# Nanobody design against a DUF2794 domain protein

The starting design was a 123-residue nanobody directed at a DUF2794 domain-containing protein from Alphaproteobacteria.

Target sequence: MQTVSPTARPKPEPVMWTRRELDTILRVYGRFVAQGEWKDYAIDGLRTEAVFSIFRRHSEMPMFSVIKTPADANRQGQFKVVSVSGQILKRGHDLTQVMTVFDKKKFRVID

Starting nanobody: QVQLVETGGGLVQAGGSLRLSCAASGSLSSLLAVGWFRQAPGKEREFVATIFVSVGITYYADSVKGRFTISRDNGKNMVYLQMHSLKPEDTAIYYCAAQTPTGRSPSGKYQYWGQGTQVTVSS

In silico complex, binder last:
Amino acid sequence: MQTVSPTARPKPEPVMWTRRELDTILRVYGRFVAQGEWKDYAIDGLRTEAVFSIFRRHSEMPMFSVIKTPADANRQGQFKVVSVSGQILKRGHDLTQVMTVFDKKKFRVID
Amino acid sequence: QVQLVETGGGLVQAGGSLRLSCAASGSLSSLLAVGWFRQAPGKEREFVATIFVSVGITYYADSVKGRFTISRDNGKNMVYLQMHSLKPEDTAIYYCAAQTPTGRSPSGKYQYWGQGTQVTVSS
């Protein structure tokens, strides 16, 4: 039987955050939790990307998402931060550098 | 597979202090978070405190802020809950729990649980 896709192949493993990547994200996340700005998080491994979702309040919609898309590694970089509206706030090849988007004063953290 | 064992529970007078310990059978470095939960008779289990073990970031329930401190010693594979200014309403079985960064686990779900240790605060 021939299907529309090559479904006979095993499904690929989900994209996962590494320990180092999670630690990088958590160091920034922890500053904002300590200040009460961010209340919750979620970690998801999807077929094409890993997502760290950040929630300001107990909302069904994340305020920000930190995303790793390995397919983009050879283009503008596999890491990005996206707002709730879908706007890419920063992207690049280096997660630490991408996370500096949260150092801007509109995300201000006291100490 | 991670096994967690709590120790340090006991009877203490109101205003007193107690330190709970949670020993992990594997390396803490393989975990994302270790937390403490408690359950009083006839009540639902409630969150007390959590620590992200590699980075040391902590969260507390409002009812224990300023009185309880969670900490870890990654070299000893231990997580501690230091409790001060204990009140009768702190009486509960305290559970240590661990969260791993594997798979598609949503935040707030803890995959491994200890058997619990009783804390009783007399007035």

Numbering runs sequentially along each chain rather than by an antibody scheme. All structures were computed, and changes in binding reflect a model's assessment of each variant's interface, not a measurement.

CDR1 and CDR2 lay along a target helix. The backbone at Ser29 and Leu31 hydrogen-bonded to target Arg19, and Ser54 bonded to target Asp23. Leu32, Phe52, Val55, Ile57 and Tyr59 covered the helix from target Asp23 to Val33. In CDR3, Gln99 hydrogen-bonded to Tyr41 on a target strand, and Arg104 to the backbone of target Gly45.

All mutations were in the nanobody. Each variant was built on, and compared with, the best design up to that point, called the template.

## The helix face and target Tyr41

Serine in place of Ile57, with tryptophan in place of Ser107, gave a poorer predicted binder. Ile57 had rested against target Arg27 and Gly30, while Ser107 only grazed target residues 40 to 42. The variant had no reliable pose, so lost helix packing and added bulk beside the strand were both possible causes.

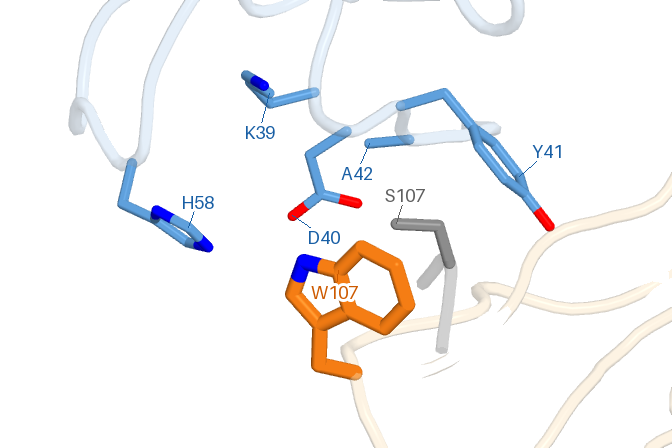
Tryptophan in place of Ser107, overlaid on the template's pose near target Asp40, Tyr41 and Ala42, with the old side chain gray, the new one orange and target residues blue. Only one of the repeated predictions is pictured each time, with dashes for its possible hydrogen bonds; the text counts only contacts that most of the models share.

With alanine in place of Leu32 and tyrosine in place of Gln99, the modelled interface deteriorated sharply. Leu32 had met target Leu26, and Gln99 had bonded to target Tyr41. No dependable pose emerged. Alanine may have left a hydrophobic gap, or the new ring may have crowded the target's tyrosine.

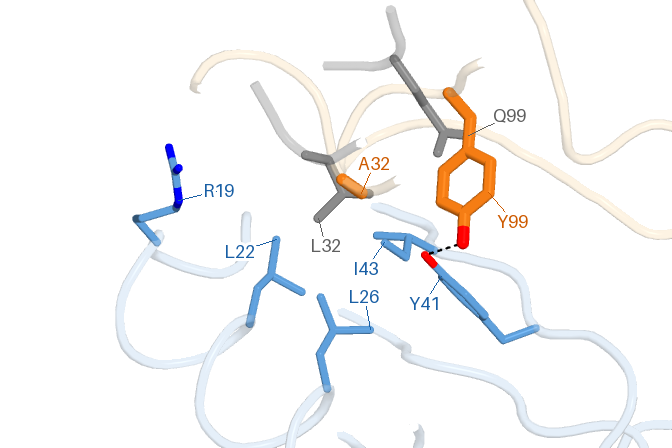
Alanine in place of Leu32 and tyrosine in place of Gln99, with target Leu22, Leu26 and Tyr41.

A variant with tyrosine in place of Val55, leucine in place of Pro106 and tyrosine in place of Ser107 ranked far worse. Only Val55 had made substantial contact, with target Asp23 and Arg27. All three side chains grew, suggesting crowding, but the placement was too uncertain to show where.

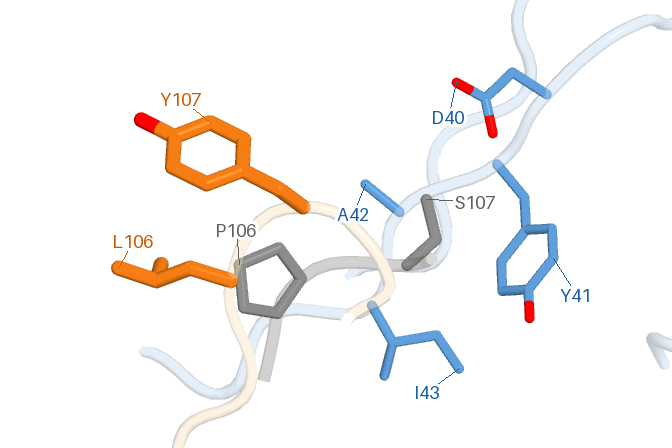
Leucine in place of Pro106 and tyrosine in place of Ser107, overlaid on the template's pose beside target Asp40 to Ile43.

Aspartate in place of Ser29, threonine in place of Leu31 and threonine in place of Phe52 made a much poorer predicted binder. The CDR1 pair had held target Arg19 through backbone atoms, which depend on loop shape. Phe52 had bridged target Leu26 and Tyr41, a span probably beyond threonine. The model could not settle on a pose.

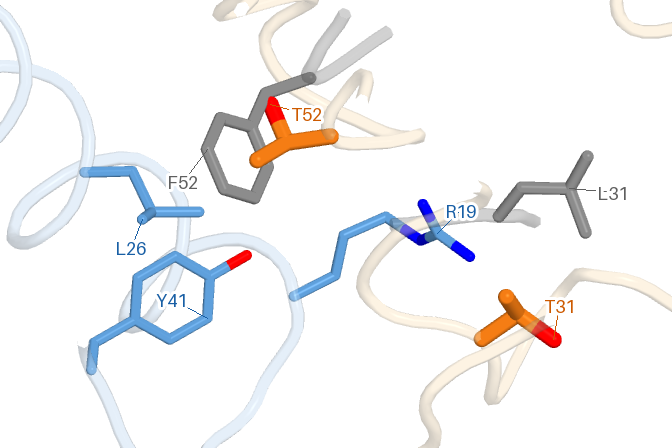
Threonine in place of both Leu31 and Phe52, with target Arg19, Leu26 and Tyr41.

Leucine in place of Gln99, together with threonine in place of Arg104, ranked worse. The original side chains had hydrogen-bonded to target Tyr41 and the backbone of target Gly45. Leucine has no polar tip and threonine lacks arginine's reach, though without a trustworthy pose neither loss could be blamed.

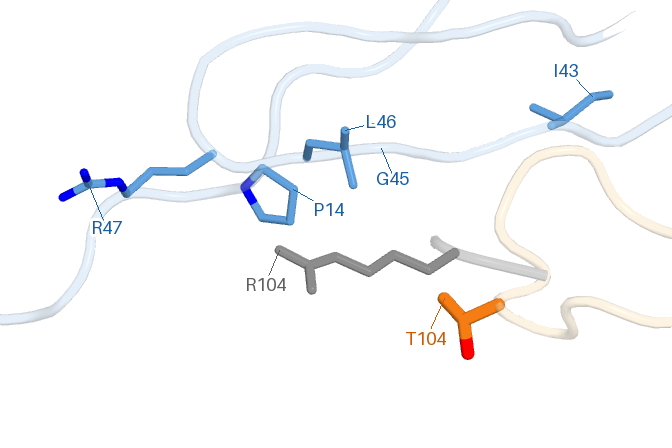
Threonine in place of Arg104, overlaid on the template's pose near target Ile43, Gly45 and Leu46.

The modelled interface deteriorated with glycine in place of Ser30 and tyrosine in place of Phe52. Ser30 had only brushed target Arg19. Glycine may have loosened CDR1, or the added hydroxyl may have fitted badly between target Leu26 and Tyr41. The pose was unresolved.

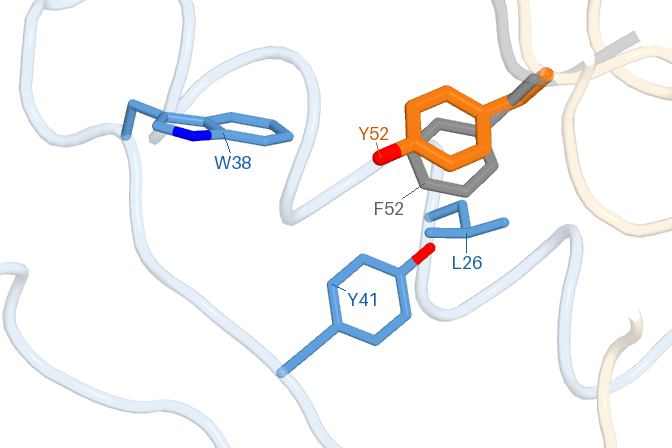
Tyrosine in place of Phe52, with target Leu26, Trp38 and Tyr41.

Isoleucine in place of Val55 and methionine in place of Pro101 produced a better predicted binder. Ile55 kept valine's contacts with target Asp23 and Arg27 and also reached Leu26. Met101 lay against target Arg19 and Leu22, which proline had hardly touched. Elsewhere, Tyr59 met target Tyr41, and Lys65 came near the like-charged target Lys39. Fuller nonpolar coverage of the helix probably helped, and both mutations entered the template.

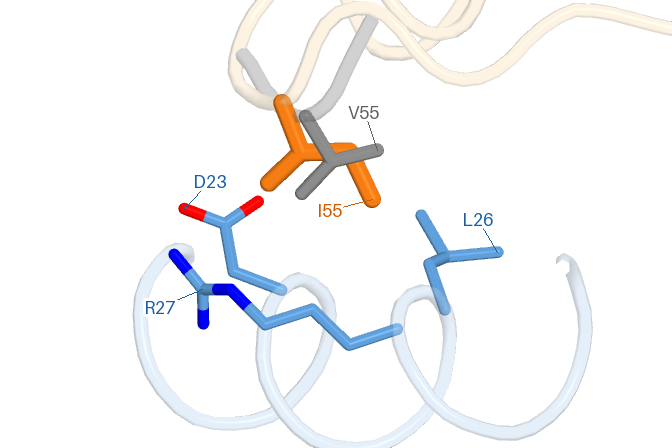
Isoleucine in place of Val55, with target Asp23, Leu26 and Arg27.

With leucine in place of Ser30 and methionine in place of Ala33, the variant ranked worse. The small original residues had skimmed target Arg19 and Tyr41, respectively. There may have been no room for larger ones, but no firm pose was available to check.

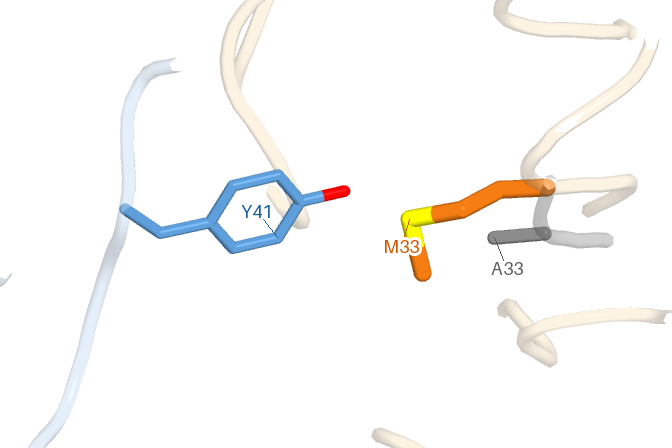
Methionine in place of Ala33, beside target Tyr41.

## CDR3 around target Asp40

Serine in place of both Thr58 and Pro106 improved the modelled interface, and the pair was carried forward. Position 58 had no lasting target contact in either form, and position 106 merely shifted a faint contact from target Ala42 to Tyr41. Lys65 was no longer close to target Lys39, possibly easing repulsion, but the contacts otherwise explained little.

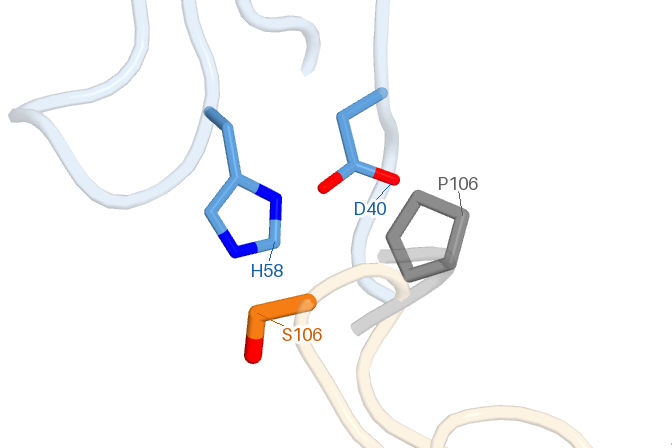
Serine in place of Pro106, with the earlier nanobody overlaid on the new pose near target Asp40 and His58.

Leucine in place of Thr102, with glutamine in place of Ser106, ranked about level with the template, which was kept. Leucine sat against target Met16 just as threonine had. Glutamine exchanged a glancing contact with target Tyr41 for one with Asp40.

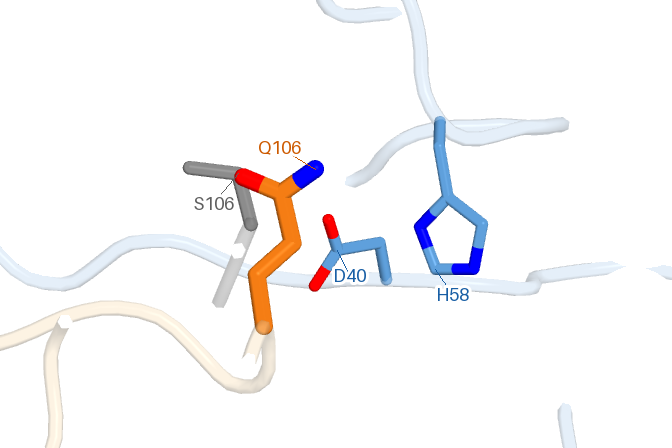
Glutamine in place of Ser106, with target Asp40 and His58.

A variant carrying isoleucine in place of Phe52 and histidine in place of Ser105 was a far poorer predicted binder. Phe52 had been nestled among target Leu26, Tyr29 and Tyr41, and Ser105 had lightly touched target Tyr41 and Ala42. No convincing pose resulted. Isoleucine may not have replaced the flat ring, or histidine may have crowded the strand.

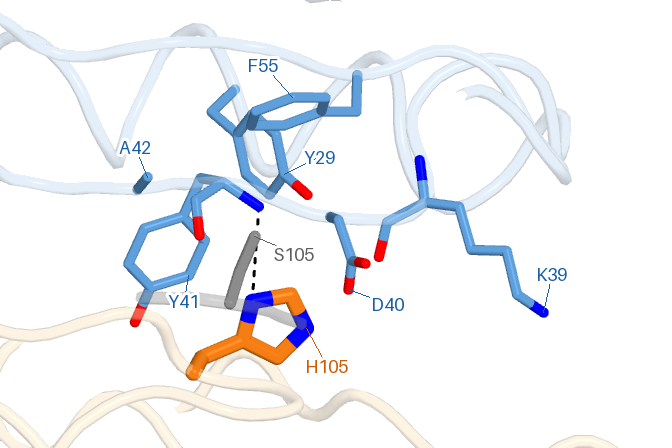
Histidine in place of Ser105, with target Asp40, Tyr41, Ala42 and Phe55.

Lysine in place of Gln99 and glycine in place of Thr100 ranked better, and this became the template. Lys99 gave up the hydrogen bond to target Tyr41 but still lay against it, while position 100 remained out of steady contact. Arg104 gained a salt bridge to target Asp40 and packing against Asp40 and Ala42. The pair may have let CDR3 settle differently along the strand.

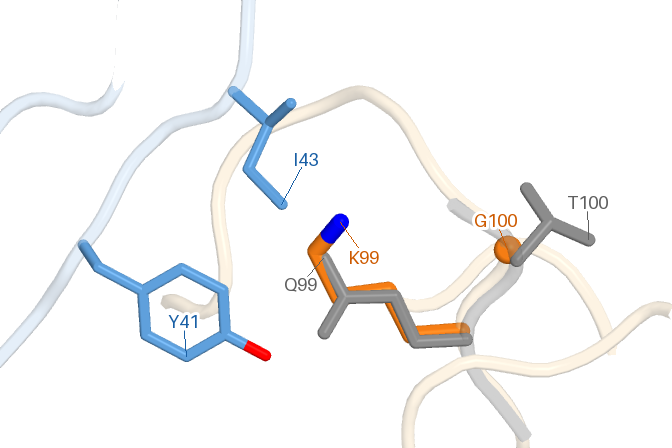
Lysine in place of Gln99 and glycine in place of Thr100, with target Tyr41 and Ile43.

## The CDR3 tip and the CDR1 edge

With tryptophan in place of Arg104 and alanine in place of Ser105, the variant ranked much worse. Tryptophan preserved arginine's packing on target Asp40, Ala42 and Phe55, but lost the salt bridge and a hydrogen bond to the backbone of target Ser59. Alanine kept the backbone pairing with target Tyr41 but lost serine's bonds to Asp40 and the Tyr41 backbone. Ser106 also let go of target Asp40. Although Leu32 gained contact with target Tyr41, packing apparently could not replace this polar network.

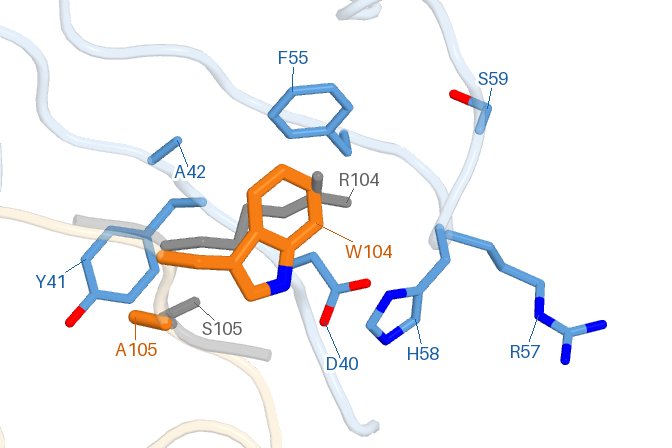
Tryptophan in place of Arg104 and alanine in place of Ser105, with target Asp40, Tyr41, Phe55 and Ser59.

Tyrosine in place of Phe52, combined with glycine in place of Arg104, made the modelled interface deteriorate greatly. Glycine removed the side chain paired with target Asp40, and tyrosine added a hydroxyl among target Leu26, Tyr29 and Tyr41. The pose was indeterminate, and either could have contributed.

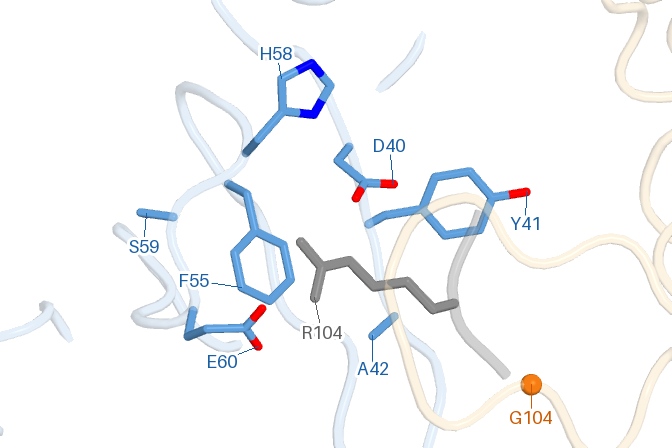
Glycine in place of Arg104, overlaid on the template's pose near target Asp40, Ala42, Phe55 and Ser59.

Isoleucine in place of Leu28, methionine in place of Leu32 and serine in place of Gly103 yielded a far poorer predicted binder. Leu28 had barely reached target Arg19, Leu32 had covered target Leu22 and Leu26, and Gly103 had paired backbone to backbone with target Ile43. That pairing may need glycine's freedom, but the uncertain pose left the cause open.

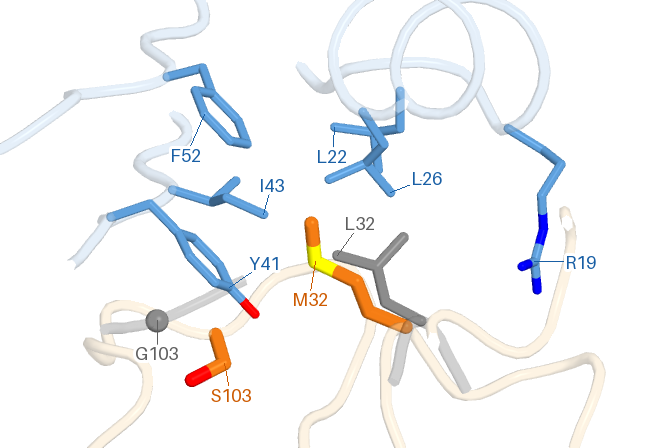
Methionine in place of Leu32 and serine in place of Gly103, with target Leu22, Leu26 and Ile43.

Asparagine in place of Arg104 and lysine in place of Ser105 ranked far worse. Both positions lost their hold around target Asp40 and Tyr41: Asn104 only grazed target Ile43 and Asp44, and Lys105 leaned on Asp44. The bonds from Gly103 to target Ile43 and from Ser106 to target Asp40 vanished too. Leu32 picked up target Tyr41, but the loop seemed to have slipped out of register.

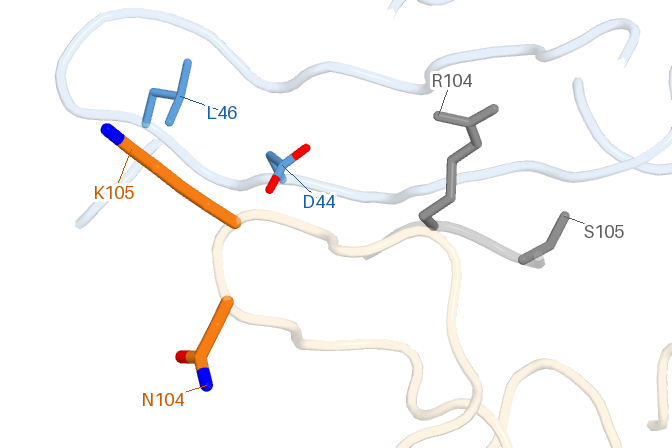
Asparagine in place of Arg104 and lysine in place of Ser105, with the template overlaid on the new pose near target Asp44 and Leu46.

The predicted binder was poorer with tryptophan in place of Ser30 and leucine in place of Lys99. Position 30 still only brushed target Arg19, and position 99 still rested on target Tyr41, so the contacts did not account for the decline.

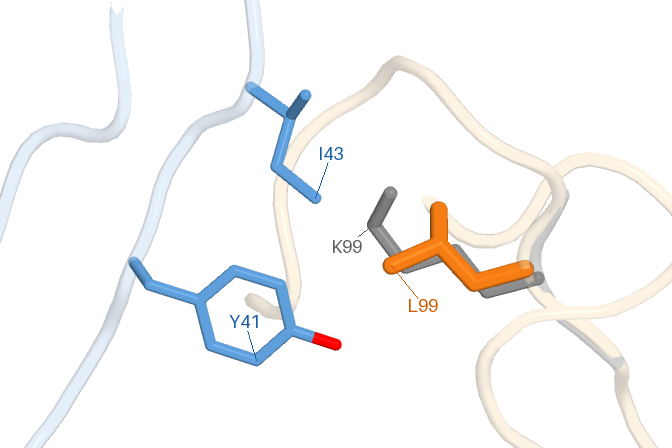
Leucine in place of Lys99, with target Tyr41 and Ile43.

Alanine in place of Val34, proline in place of Ser107 and aspartate in place of Gln111 improved the modelled interface, and all were kept. None of these positions touched the target consistently before or after. Any effect was presumably indirect, perhaps through proline restricting the shape of CDR3.

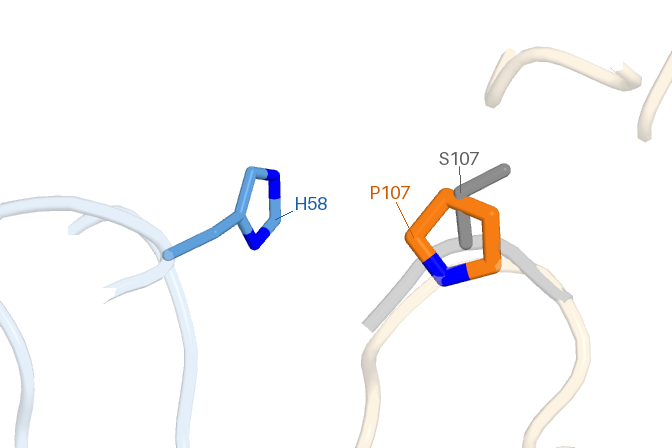
Proline in place of Ser107, with target His58.

## The resulting interface

That variant was the best overall, ranking far better than the start with a confidently predicted interface. It carried the new residues Ala34, Ile55, Ser58, Lys99, Gly100, Met101, Ser106, Pro107 and Asp111.

Final nanobody: QVQLVETGGGLVQAGGSLRLSCAASGSLSSLLAAGWFRQAPGKEREFVATIFVSIGISYYADSVKGRFTISRDNGKNMVYLQMHSLKPEDTAIYYCAAKGMTGRSSPGKYDYWGQGTQVTVSS

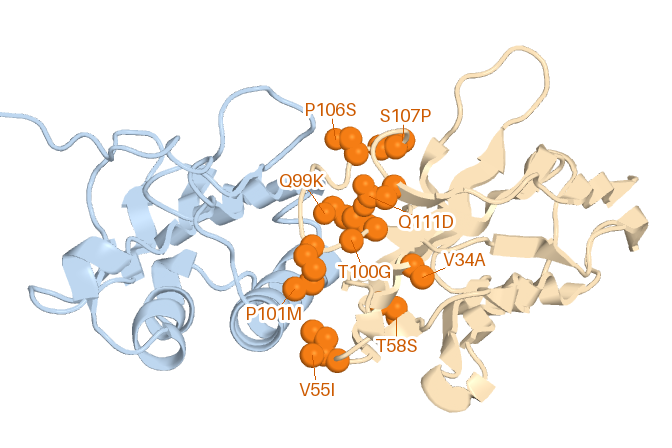
The final complex, with the target pale blue, the nanobody pale orange and side chains that differ from the start as orange spheres.

## What the target wanted from a binder

The predictions favored nonpolar coverage of the helix, though mutations always came in groups and individual credit remained an inference. Phe52 joined target Leu26 and Tyr29 to Tyr41, flanked by Leu32 and by the aliphatic Ile55, Ile57 and Met101. Tyr59 covered target Val33. The CDR1 backbone held target Arg19, and the Ser54 hydroxyl held target Asp23.

Along the strand, the predictions favored polar contacts: Gly103 and Ser105 pairing with the target backbone, the long, positive Arg104 bridging to target Asp40, and serines at 105 and 106 bonding to that same aspartate. Lys99 lay against target Tyr41.

They argued against replacing Leu32, Phe52, Arg104 or Ser105, since every variant that did so ranked worse, even with tyrosine at 52. Variants with large side chains at 30 or 33, or aromatic rings at 55, 99 or 107, also made poorer predicted binders.